User: The target is a bacterial PTS EIIB type-2 domain-containing protein: MAWEETPKPIFFERNTMSSIEAADVKKICLACEAGAGSSLMVKNSLIKKAKKAGLEVEIVHSPATQIPSDADIVVTHQGLAGVAKQSAPDNAVLIQYIMFMNDPSLNKLIKDLAEGNTITST

The starting nanobody, numbered sequentially along its chain, is: EVQLVESGGGLVQPGGSLRLSCAASGRTFSNYAFGWFRQAPGKGRELVASIGTSADLTYYPDSVEGRFTISRDNAKRMVYLQMNSLRAEDTAVYYCAAVDVEDEWASEYYWGQGTQVTVSS

Structure prediction before any mutation:
């Protein structure tokens, strides 16, 4: 005797993290707020590590209110995450960083891209 | 590995000041970048100051800029947060955090246990 699984109720809100396979990532947007040298440091560090890992991804930089619609990954400081979520494409993966130097979340992002892993929103 | 212990929290009136300390034990204090974070009930941890391996490489979010100052003393293995002009919204548990900048692929932050700051009249 076979049985059928009950369908999930459509009115339940699901808090699912977005994810993307490394091979599908073409564009990373660093979403920032104007002015601080720390955002330039993060951008330069990210570009340097991506190049060192042999990655062929486009890394662009924009205000958190003006994230490109074709961004696959949005990188932002935790303090800007709310603004970035409002501006980002619905399916974009969000990676949040906390430290302006050697941030483990950004290190994991580059490693996952280089190793061909699934990347999940933080 | 580094172990972090925060101190200096307490009750203070609005407009008052406190100085938090973070004692770091373990190897090679000068290789770490540090941050102060706070967490109010029901909220995530929020960065309020960071300092690089150089003492002049600092960052503050708008909510505390001009009121909070991070500093470090490598000889004493201490990180400090001077908090001035305190407001009720600064009430939180304050945490010290560190990352080893010489570990090129650091995979985690080191965290202290936190110290409570309460700003109330």

All structures and binding changes here come from a model's predictions for each variant, not from measurements.

Does D103→Q in the nanobody's CDR3 make it a better or a worse binder?

Reply: A worse binder, by prediction. Binder D103 has a backbone hydrogen bond with target N102, while the glutamine variant cannot be placed reliably on the target. A backbone bond need not depend on the side chain, so aspartate may instead help shape the loop. The starting design remains the parent sequence.

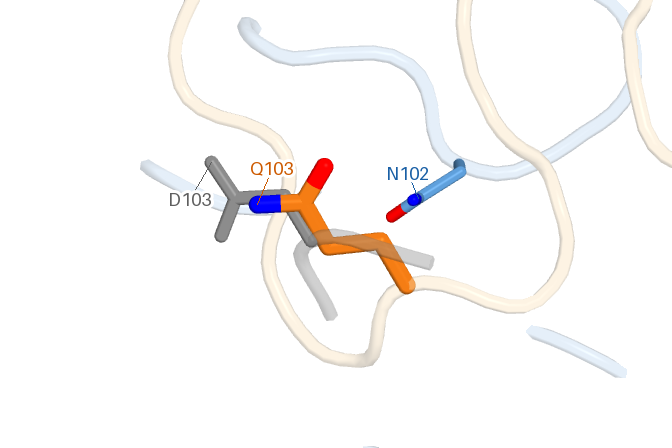
D103→Q beside target N102, with the old side chain in gray, the new one in orange and the target in blue. Dashes in these pictures mark polar contacts in a single prediction; the discussion ignores those that don't recur across predictions.

User: Give a verdict on W105→F: tighter, looser, or the same binding?

Reply: Looser, the model predicts. W105, in CDR3, rests against target K49, N107, I110 and K111, with a backbone hydrogen bond to K111. Phenylalanine yields no dependable binding arrangement, perhaps because its smaller ring covers less of the isoleucine and the lysines' hydrocarbon stems.

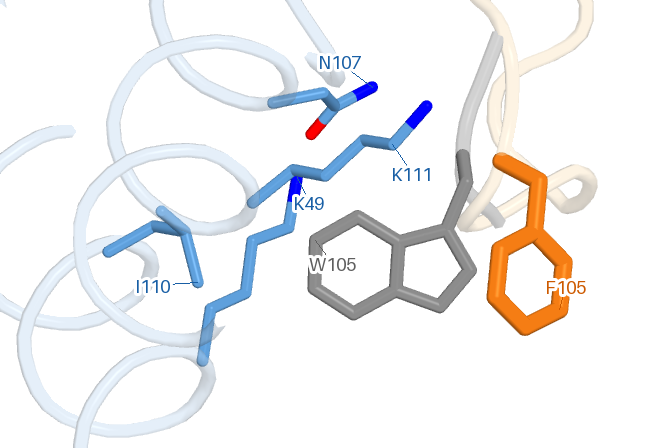
W105→F with target K49, N107, I110 and K111.

User: After the W105→Y mutation, does binding go down?

Reply: Yes, predicted binding goes down, and the model is unsure where the nanobody sits. Tyrosine offers an aromatic ring and a hydrogen bond donor, as tryptophan does, but these apparently cannot replace the broad indole against the target's helices.

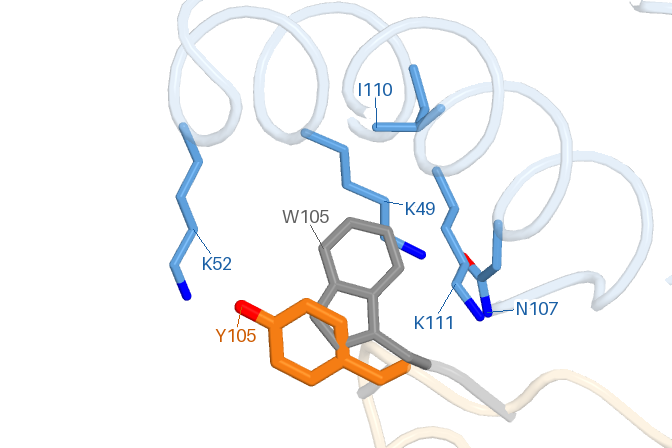
W105→Y with target K49, K52, N107, I110 and K111.

User: Would you assess whether S107→A gives a better or a worse binder?

Reply: Neither; it is predicted to stay comparable. S107, in CDR3, only grazes target P104, which suggests that its hydroxyl contributes little. The alanine variant's placement is too uncertain to read contacts from, and the parent sequence stays.

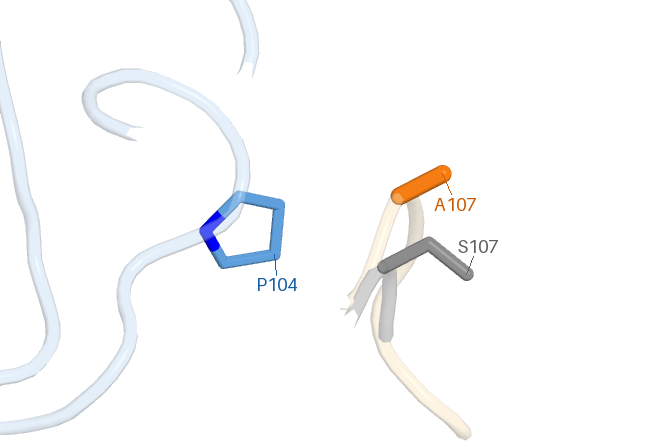
S107→A near target P104.

User: What is the verdict on E104→G: tighter, looser, or the same?

Reply: Looser, as computed. E104, in CDR3, lies against target K52, forms a salt bridge with it and has a backbone hydrogen bond to target K49. No clear complex emerges with glycine, which removes the charge and probably makes the loop floppier.

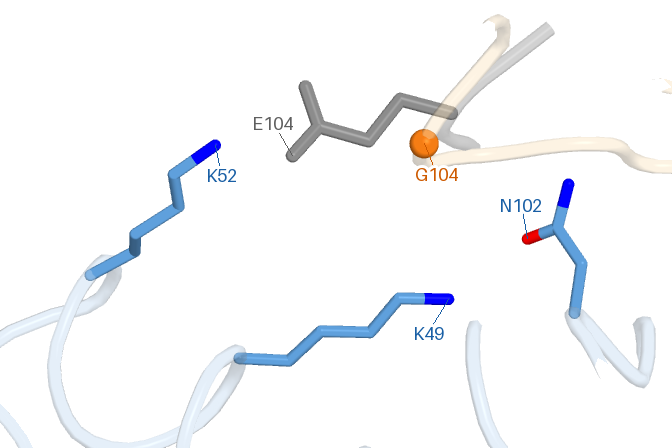
E104→G with target K49, K52 and N102.

User: Does binding drop with W105→Q?

Reply: Yes, it is expected to drop. Glutamine can form hydrogen bonds but lacks the flat surface that tryptophan lays against target I110 and its neighbors, and its modelled position is unreliable. Together with the aromatic replacements, this suggests that tryptophan's size and shape matter.

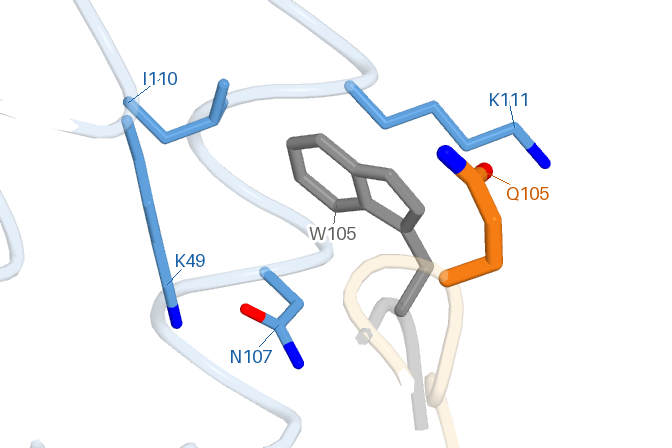
W105→Q with target K49, N107, I110 and K111.

User: Is the nanobody a better or a worse binder with E104→S?

Reply: A worse one in the prediction, with no settled placement. Serine is polar and less flexible than glycine, yet it also falls short. Losing the salt bridge and side-chain contact with target K52 would account for both results.

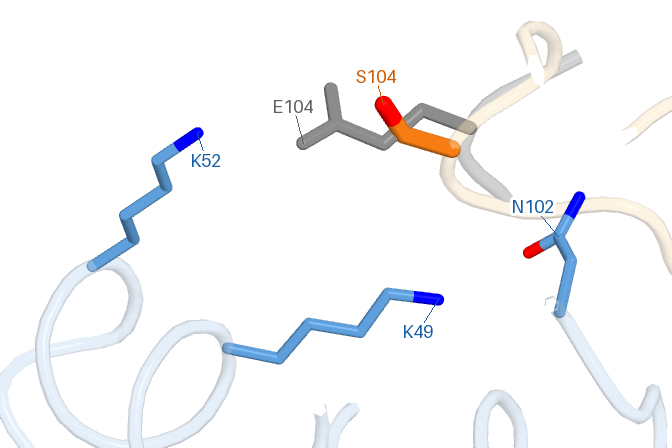
E104→S with target K49, K52 and N102.

User: Tighter, looser, or the same for A98→P?

Reply: Looser, according to the model. A98, at the base of CDR3, just brushes target M99, and the proline variant has no trustworthy bound structure. Proline restricts the backbone and removes its amide hydrogen, so it may distort the loop. The parent sequence is still the starting design.

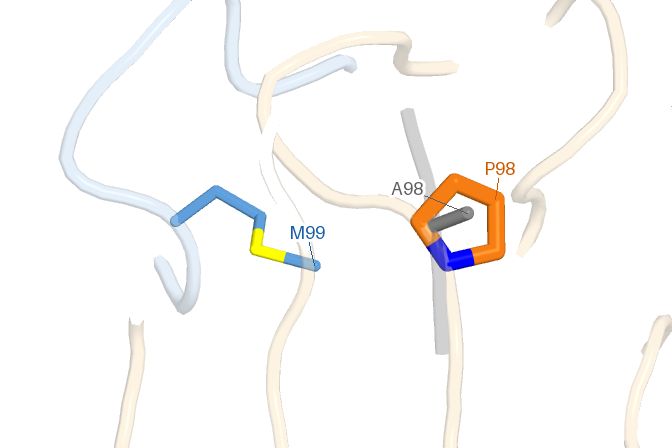
A98→P near target M99, with the variant laid onto the earlier design's pose.

User: After S107→F, does binding go down?

Reply: No, predicted binding goes up instead. Where serine only skims target P104, phenylalanine reaches target N107, K108 and K111, plausibly burying nonpolar surface against the lysine stems.

Elsewhere, binder L47 shifts from target H77 to I98, binder W105 stops leaning on target K111, and binder D62 no longer sits near the like-charged target E33. The parent sequence now carries F107.

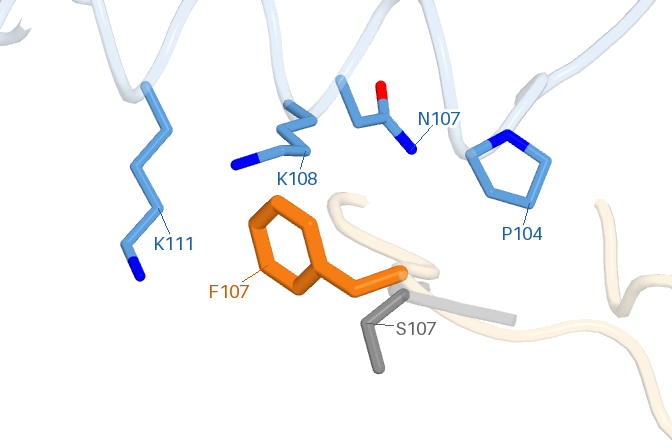
S107→F with target P104, N107, K108 and K111.

User: Does L57→S turn this parent sequence into a better or a worse binder?

Reply: A far worse binder, by prediction. L57, in CDR2, makes a hydrophobic contact with target M41, whereas the serine variant cannot be positioned with any certainty. A small polar side chain probably gives up nonpolar support that this loop needs.

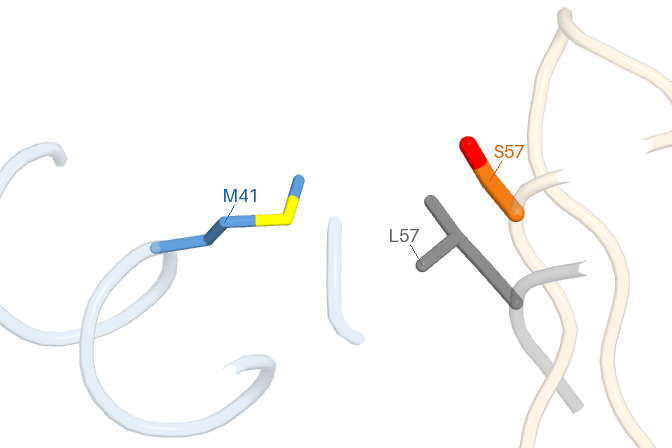
L57→S beside target M41.

User: Your verdict on F107→L: tighter, looser, or the same?

Reply: Tighter, the model predicts. Leucine meets target N107, K108 and K111 just as phenylalanine does, and binder E104 gains a backbone hydrogen bond to target N107. An aromatic ring thus seems unnecessary, and the smaller hydrophobic group may let the loop settle better. L107 enters the parent sequence.

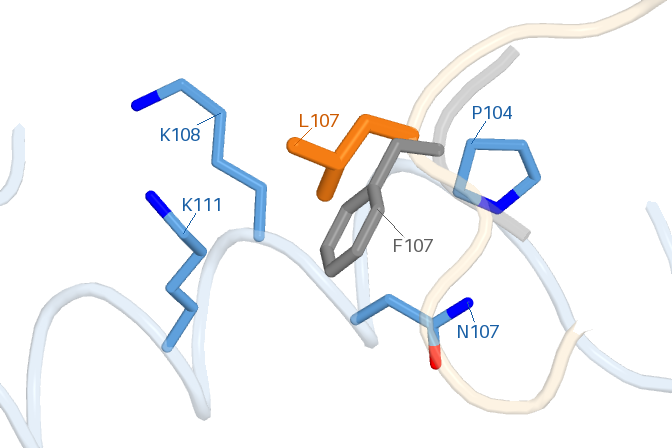
F107→L with target P104, N107, K108 and K111.

User: Does binding fall after E104→D?

Reply: Yes, computed binding falls, so E104 stays. Aspartate keeps the salt bridge with target K52 and the backbone bond to target N107, but loses the close fit against K52 and the backbone bond to target K49. Binder W105 also loses its packing against target K49 and N107. Charge alone appears insufficient, and glutamate's extra length may help seat its neighbor.

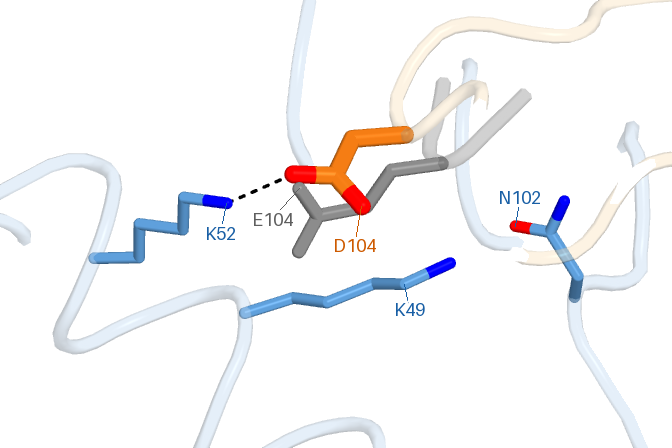
E104→D with target K49, K52 and N102.

User: How would you assess A106→Q: a better or a worse binder?

Reply: A far better binder in the prediction. Both residues at this CDR3 position make a backbone hydrogen bond to target N107, and elsewhere binder Y59 loses contact with target F100. These contacts do not explain so large a gain. Q106 joins L107 in the parent sequence.

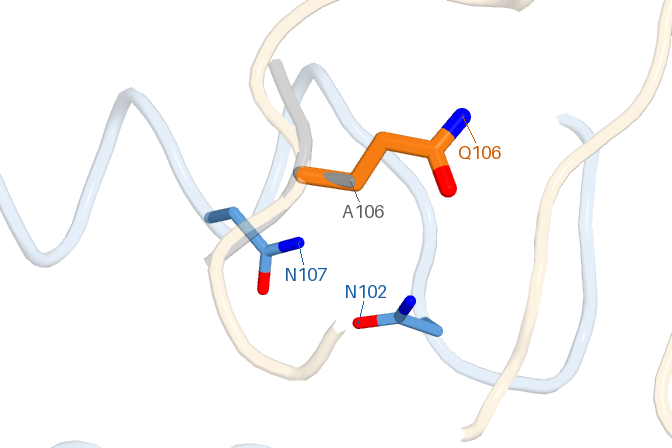
A106→Q with target N102 and N107.

User: Give a verdict on Y59→L: tighter, looser, or the same?

Reply: Much looser, as modelled. In the current parent sequence, Y59 of CDR2 lies against target H77 and G79. Leucine keeps H77 but trades G79 for target F100. A flat ring may suit the histidine and glycine surface better than a branched chain does, and Y59 is retained.

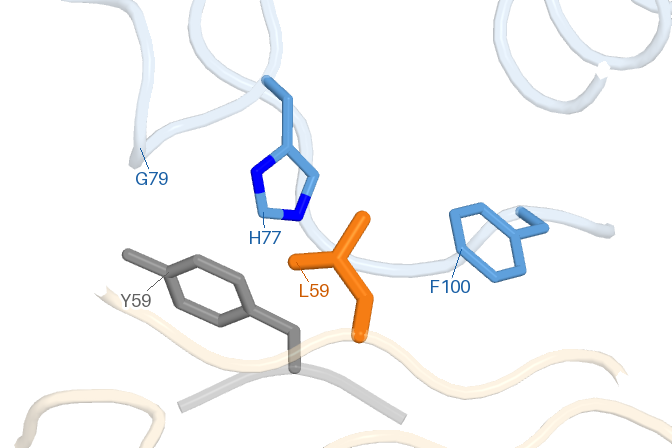
Y59→L with target H77, G79 and F100.

User: With L57→I, does binding go down?

Reply: No, it is predicted to stay level. By this step binder L57 rests against target F100, and isoleucine does likewise. Set beside the serine result, this suggests that hydrophobic bulk matters more than where the chain branches. The parent sequence keeps leucine.

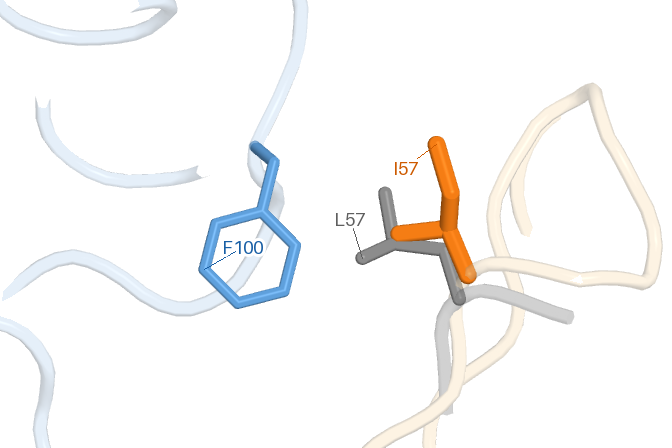
L57→I beside target F100.

User: Does E108→R make a better or a worse binder?

Reply: A far worse binder, the model predicts. Glutamate and arginine at this CDR3 position both make only glancing contact with target P104, so direct contacts leave the loss unexplained. Reversing the charge might repel the target's lysine-rich surface or disturb the loop itself.

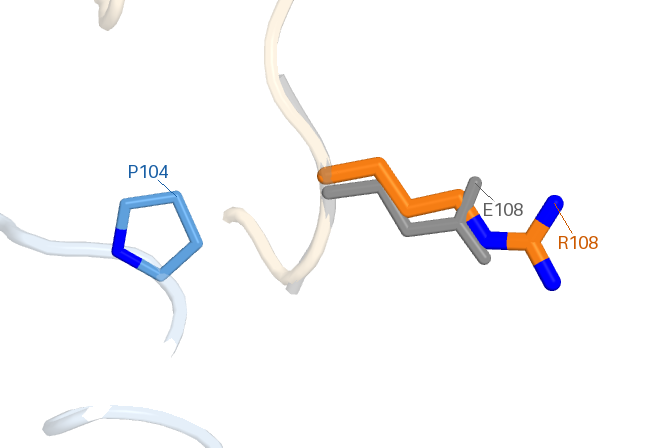
E108→R near target P104.

User: And Q106→E: tighter, looser, or the same?

Reply: Much looser, by prediction, so Q106 stays. The backbone bond to target N107 persists. Binder L57 moves from target F100 to M101, binder Y59 regains target F100, and binder V99 picks up target N102. Since glutamate nearly matches glutamine in shape, the new charge or the lost amide may be responsible, though the contacts do not show how.

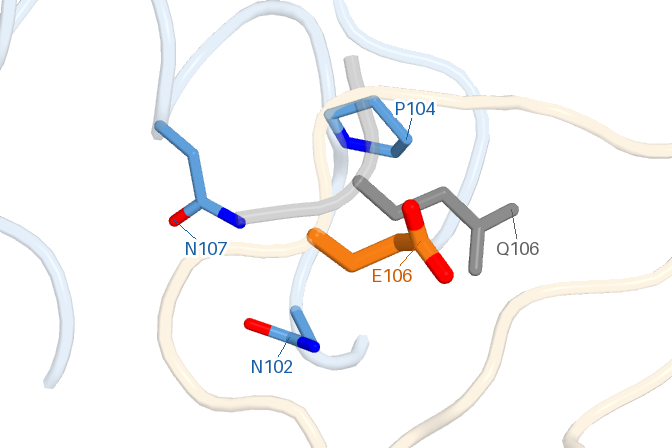
Q106→E with target N102, P104 and N107, with the old binder laid onto the new pose.

User: Which design comes out best overall?

Reply: The one carrying A106→Q and S107→L, which has a confidently modelled interface and is predicted to bind far better than the start: EVQLVESGGGLVQPGGSLRLSCAASGRTFSNYAFGWFRQAPGKGRELVASIGTSADLTYYPDSVEGRFTISRDNAKRMVYLQMNSLRAEDTAVYYCAAVDVEDEWQLEYYWGQGTQVTVSS

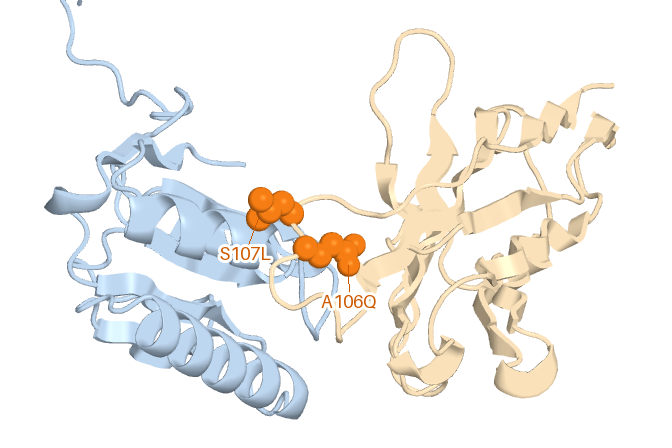
The whole final complex, with the target in pale blue, the binder in pale orange and the side chains that differ from the start as orange spheres.

User: What does this target want from a binder?

Reply: The predictions favor a CDR3 that meets both the charged tips and the nonpolar stems of the target's lysines. That means glutamate at binder 104 for target K52, tryptophan at 105 against target K49, N107 and I110, and a hydrophobic residue at 107, preferably leucine, against target N107, K108 and K111. Neutral glutamine does best of those tried at binder 106, and binder D103 and E108 are worth keeping.

In CDR2, they favor leucine or isoleucine at 57 against target F100, and tyrosine at 59 over target H77 and G79. Binder F37, L47, V99, D100, V101 and Y109 also line the target stretch from I98 to P104, though no step tests them.

The predictions disfavor shrinking binder W105, shortening or neutralizing E104, and introducing serine at 57, leucine at 59, proline at 98, glutamine at 103 or arginine at 108. Despite the target's lysines, they also disfavor glutamate at binder 106, so negative charge appears useful only in the right place.